Changing a nanobody against the HP domain of human actin-binding LIM protein 1

Our target was the HP, or headpiece, domain of human actin-binding LIM protein 1. The site spanned helices and neighboring loops, where hydrophobic side chains lay among charged ones.

The target sequence: MLEPKIFPYEMLMVTNRGRNKILREVDRTRLERHLAPEVFREIFGMSIQEFDRLPLWRRNDMKKKAKLF

The starting nanobody: QVQLVESGGGLVQAGGSLRLSCAASGRTSSIKLMGWFRRAPGKEREFVATIYLRSGTTFYTDSVKGRFTISRDHAKNTVSLQMNSLRPEDTAVYYCAALTISRPGADINVDIYWGQGTRVTVSA

A model of the two together, with the target as the first chain:
């Protein structure tokens, strides 16, 4: 897969999207991958590399709290 | 806990310009992003532009790129949207949004705050 297209956080938040809104270029199972790196760090307090070292249950919990799950 | 006040809306002819402003007050220390959404009659609210306050990084929806510019004033928690080359399809109520992000303990708290909206009408 090529590098994911970057979207503003506001467009990725599940609580800010309509029920039928579909982003064609977004993998809905990996919304966090569409964040700019500086935004990812602002939200999660760590880099994507550090995040990926966490167990799955923790990553999913953090994504849910960030409105990206 | 965050209040947003928009200003600068109005009626303008196509090809004209308007500048919107949004001032944040209250507990503003956790605001990390500010931006603009719009709602045209009969449509869902759509993203227009955002600015990340620490870095100054901006994002725009494709239909406004090159015409709209979002900017910030660090000292006043104020953002502006300069709208140039306006078209009738830009007609909408424009809403300021602010996102607060905090990480108390092991949690992540994200909240979004909305202004009341300011109407922009672009006549042909």
């Amino acid at each position: 897969m090529l590098e994911p297209k970057i979207f503003p956080y506001e467009m990725l938040m599940v609580t800010n999207r309509g029920r039928n809104k579909i982003l064609r270029e977004v993998d809905r199972t990996r919304l966090e991958r569409h964040l700019a790196p500086e935004v990812f760090r602002e939200i999660f307090g760590m880099s994507i590399q550090e995040f990926d070292r966490l167990p799955l249950w923790r990553r999913n919990d953090m994504k849910k709290k960030a409105k990206l799950f | 806990q965050v209040q947003l006040v928009e200003s600068g809306g109005g009626l303008v002819q196509a090809g004209g310009s308007l500048r919107l402003s949004c001032a944040a007050s209250g507990r503003t220390s956790s605001i990390k992003l500010m931006g603009w959404f719009r709602r045209a009659p009969g449509k869902e609210r759509e993203f227009v532009a955002t600015i990340y306050l620490r870095s100054g990084t901006t994002f725009y929806t494709d239909s406004v790129k090159g015409r709209f510019t979002i900017s910030r004033d660090h000292a006043k928690n104020t953002v502006s949207l300069q709208m140039n080359s306006l078209r009738p399809e830009d007609t909408a109520v424009y809403y300021c949004a602010a996102l607060t992000i905090s990480r108390p303990g092991a949690d992540i708290n994200v909240d979004i705050y909305w202004g009341q909206g300011t109407r922009v009408t672009v006549s042909a």

Every structure and binding outcome here was computed, and none was measured. Residues are numbered sequentially along each chain, without an antibody scheme. All changes were in the nanobody, and each mutant was compared with its parent sequence, the best design up to that point.

The first mutant carried I112S in CDR3, where the isoleucine had only grazed target N16. It was predicted to be a weaker binder than the parent sequence and was set aside. The serine made faint contact with target M13, and binder T50 lost its hydrogen bond to target E10. Perhaps serine was too short to be useful here.

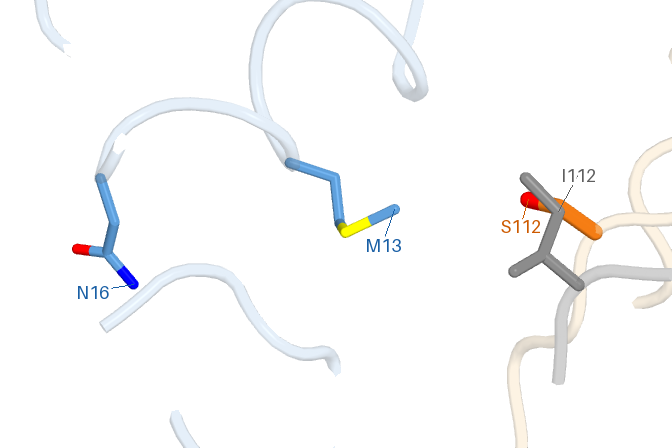
I112S beside target M13 and N16, with the old side chain in gray, the new one in orange and target residues in blue. Here and below, any dashes link polar atoms that lie close in one sampled model; some don't hold up in repeat predictions, and the text doesn't count them.

Next came I101V and D107S in CDR3. The isoleucine had rested against target Y9, E42 and I43, and the aspartate had formed a salt bridge with target K65. Modelled binding moved neither up nor down, so the parent sequence stayed. The valine kept only target I43, and the serine hardly reached K65, suggesting that the lost contacts were dispensable.

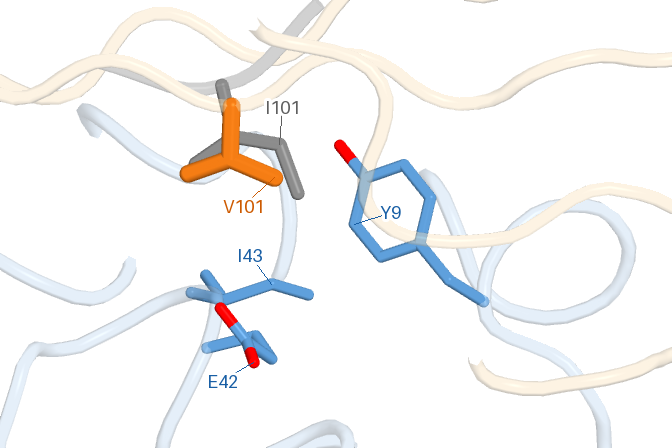
I101V with target Y9, E42 and I43.

I101V was then paired with L99V, also in CDR3, whose leucine had lain against target Y9 and M13. Predicted affinity rose, and both changes entered the parent sequence. V99 touched target Y9 and E10, while V101 again kept I43. Binder L33 now reached target E10, and binder I112 reached target M13. A smaller residue at 99 may have let its neighbors settle closer, though L99V was never tried alone.

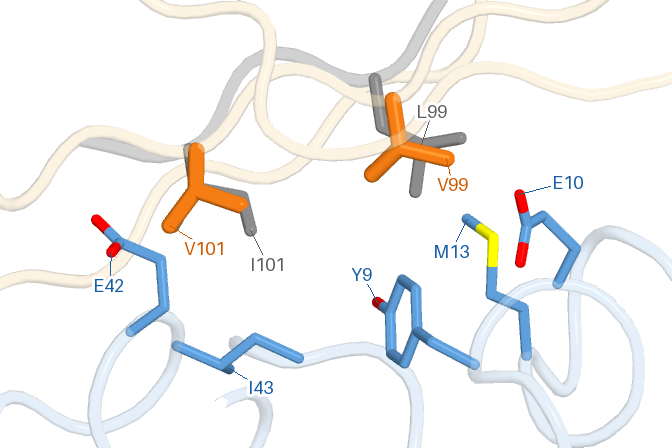
L99V and I101V with target Y9, E10, M13, E42 and I43.

The next mutant combined I108L and I112E in CDR3. I108 had nestled among target F44, M62, K65 and A66, and I112 against target M13. This mutant bound more weakly in the prediction and was dropped. The leucine kept the same partners, and the glutamate held M13 while adding a hydrogen bond to target T15. Elsewhere, links to target E38 and E42 disappeared. A negative charge beside methionine may have been costly.

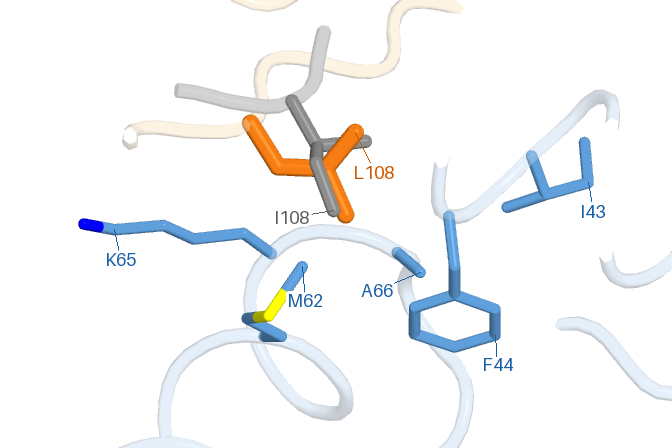
I108L, from the double mutant, with target I43, F44, M62, K65 and A66.

I108L was then made alone, in that same patch around target F44. The mutant was predicted to be about as effective a binder as the parent sequence, which was retained. Leucine again preserved the contacts of isoleucine, pointing to I112E as the likely liability in the preceding pair.

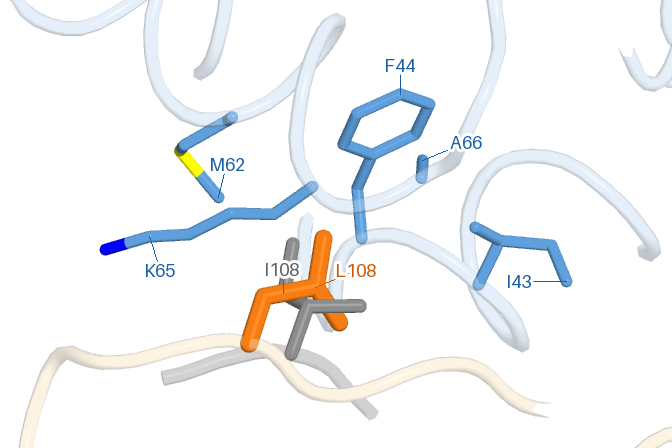
I108L alone with target I43, F44, M62, K65 and A66.

In CDR1, K32A removed a lysine that had formed a salt bridge with target E42. Computed binding showed no real movement, and the change was not kept. Alanine still touched E42, so the charge pairing was probably worth little, as is common where water competes for both partners.

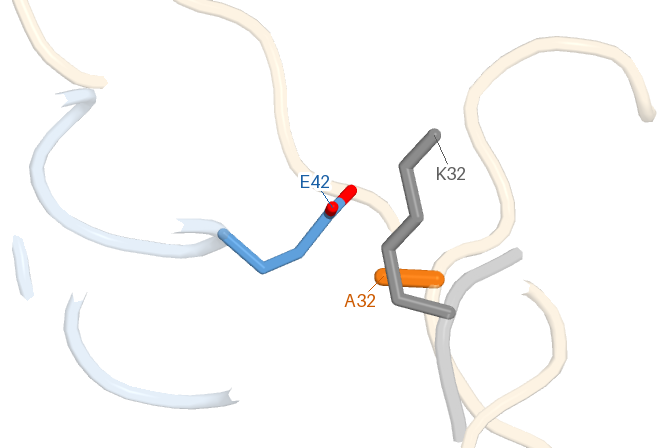
K32A with target E42.

K32N replaced the same lysine, together with D111W in CDR3, where the aspartate had just brushed target K67. Predicted affinity fell, and neither change was kept. The asparagine scarcely met target E42, the tryptophan found no stable partner, and binder R54 lost its own salt bridge to E42. Losing both bridges, or leaving a large ring unpartnered, might have been responsible.

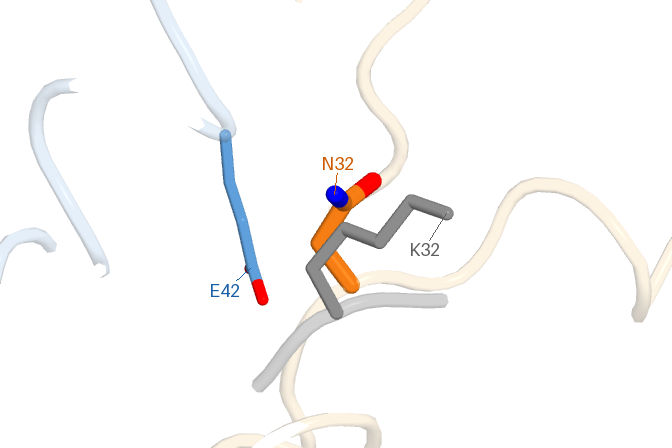
K32N with target E42.

In CDR2, T57K replaced a threonine that had hydrogen-bonded to target E38. Mutant and parent sequence bound about equally in the model, so threonine stayed. The lysine touched target A36 and made a salt bridge with E38, but the bridge from binder R54 to target E42 vanished. The gain and loss may have cancelled.

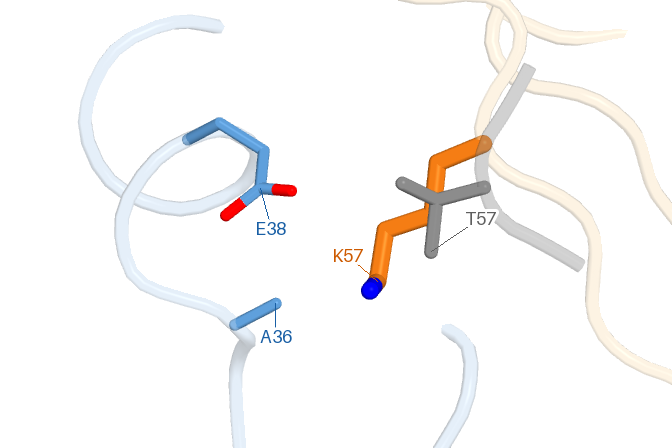
T57K with target A36 and E38.

Then came L33S in CDR1 and R54I in CDR2. The leucine had leaned on target E10, and the arginine had paired with target E42. The mutant was predicted to be a stronger binder and became the parent sequence. S33 hydrogen-bonded to E10, as did binder Y52, while I54 lay against E42. Hydroxyl groups plausibly suited the E10 carboxylate better than leucine had, but the two changes were not separated.

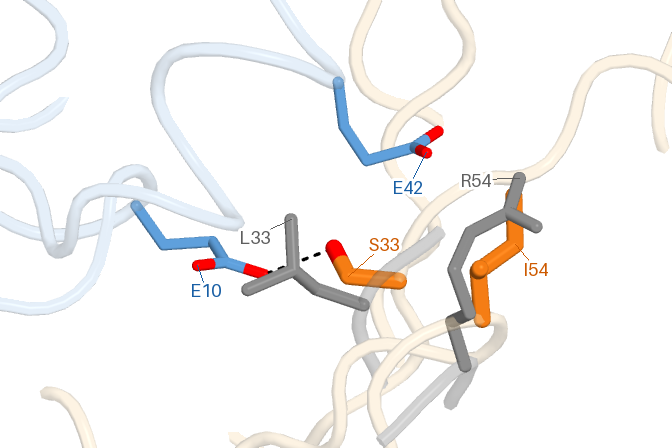
L33S and R54I with target E10 and E42.

T50N altered a CDR2 threonine that had both touched and hydrogen-bonded to target E10. By the model, binding went neither up nor down, and the parent sequence stood. Asparagine preserved the hydrogen bond, apparently an adequate substitute.

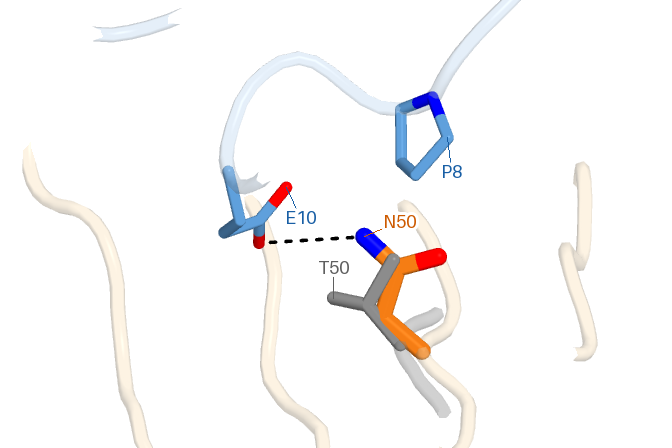
T50N with target P8 and E10.

T50F changed that threonine again, alongside I108Y, where the isoleucine by now touched target F44 and M62. Expected affinity stayed about where it was, and neither was adopted. Phenylalanine met target E10 without a hydrogen bond. Tyrosine spread across target I43, F44, M62, K65 and A66 and bonded to the I43 backbone. Either both positions were tolerant, or a gain offset a loss.

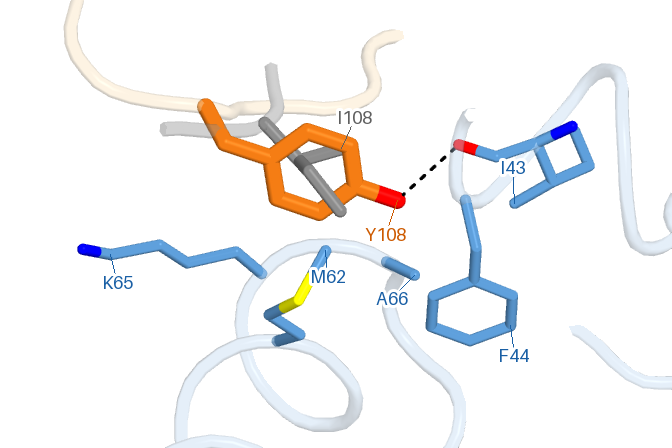
I108Y with target I43, F44, M62, K65 and A66.

Y52N replaced a CDR2 tyrosine that had touched target V39 and hydrogen-bonded to target E10 and the Y9 backbone. Against the parent sequence, the mutant was predicted to bind more weakly, so tyrosine remained. Asparagine lost both bonds and only skimmed V39. The ring had probably supplied both packing surface and reach.

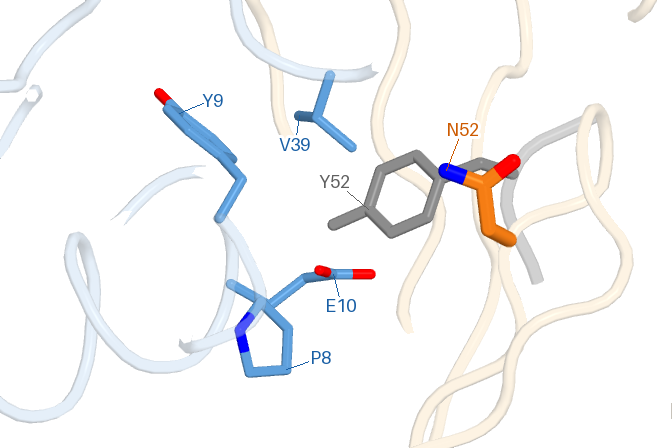
Y52N with target P8, Y9, E10 and V39.

I108L returned with D111E. The isoleucine had contacted target F44 and M62, and the aspartate had by then formed a salt bridge with target K67. The mutant was a comparable binder in the prediction and was not carried forward. Leucine touched target F44, K65 and A66, and glutamate kept the bridge, so these conservative changes seemed to preserve the local chemistry.

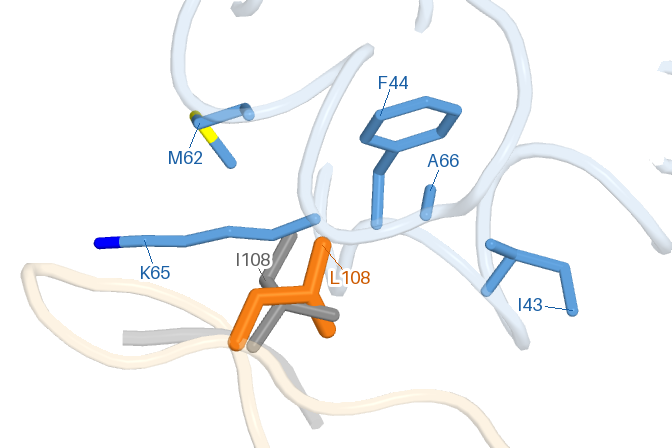
I108L with target I43, F44, M62, K65 and A66.

I112Q changed the CDR3 isoleucine resting on target M13. Modelled binding moved upward, and this became the parent sequence. Glutamine retained M13 and added a hydrogen bond to target N16. It probably offered the reach that serine lacked without the charge that glutamate brought.

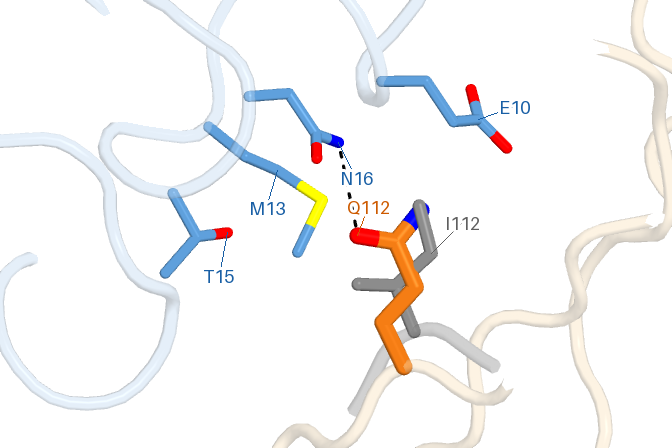
I112Q with target E10, M13, T15 and N16.

D107G was then combined with I108L. The aspartate had paired with target K65 while sitting near the like-charged target D61, and the isoleucine had touched target F44, M62 and K65. Predicted affinity held about steady, leaving the parent sequence in place. Glycine made no lasting contact, and leucine added target A66. Removing an attraction and a repulsion together may have balanced out.

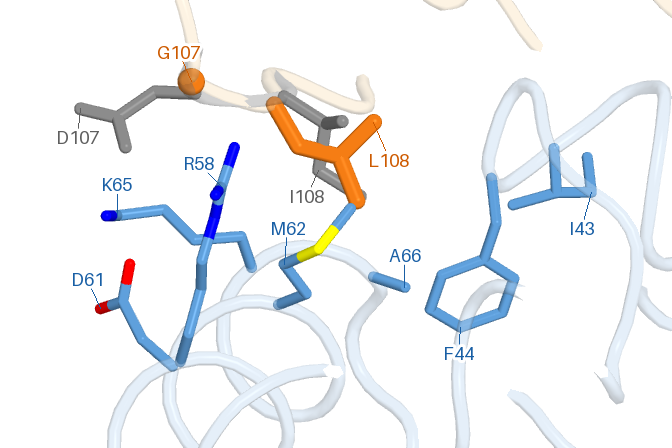
I108L and D107G with target F44, D61, M62, K65 and A66.

The best design therefore carried L33S, R54I, L99V, I101V and I112Q. It was predicted to bind far better than the start, with a confidently modelled interface.

Its sequence: QVQLVESGGGLVQAGGSLRLSCAASGRTSSIKSMGWFRRAPGKEREFVATIYLISGTTFYTDSVKGRFTISRDHAKNTVSLQMNSLRPEDTAVYYCAAVTVSRPGADINVDQYWGQGTRVTVSA

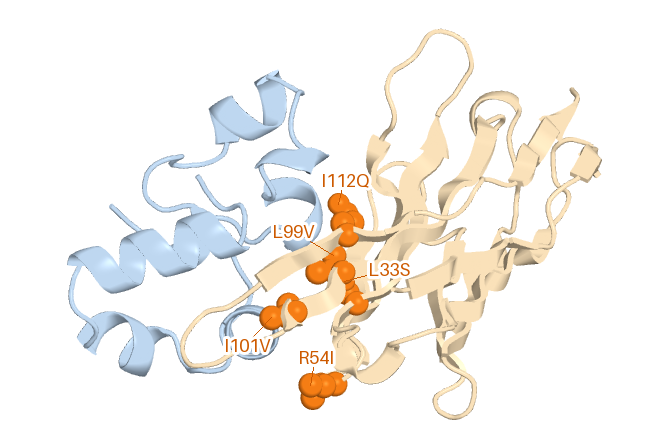
The final complex, with the target in pale blue, the binder in pale orange and side chains that differ from the start as orange spheres.

So what did this target want? The predictions favored hydrogen-bond donors around target E10, supplied by binder S33, T50 and Y52, with the clearest evidence for the tyrosine. They favored compact valines at binder 99 and 101, taken together, against target Y9 and I43, and a long, neutral, polar side chain at binder 112 for target M13 and N16. Binder 108 covered the hydrophobic patch at target F44 and M62, where isoleucine and leucine served alike. Framework F37 and F47, with F59 in CDR2, lined the target stretch from I6 to N16 but were never varied.

The predictions argued against shortening binder Y52 to asparagine, against serine and probably glutamate at 112, and against K32N combined with D111W. Individual salt bridges to target E38, E42 or K65 appeared to add little, so the modelled preference was for close packing and well-placed neutral hydrogen-bond donors.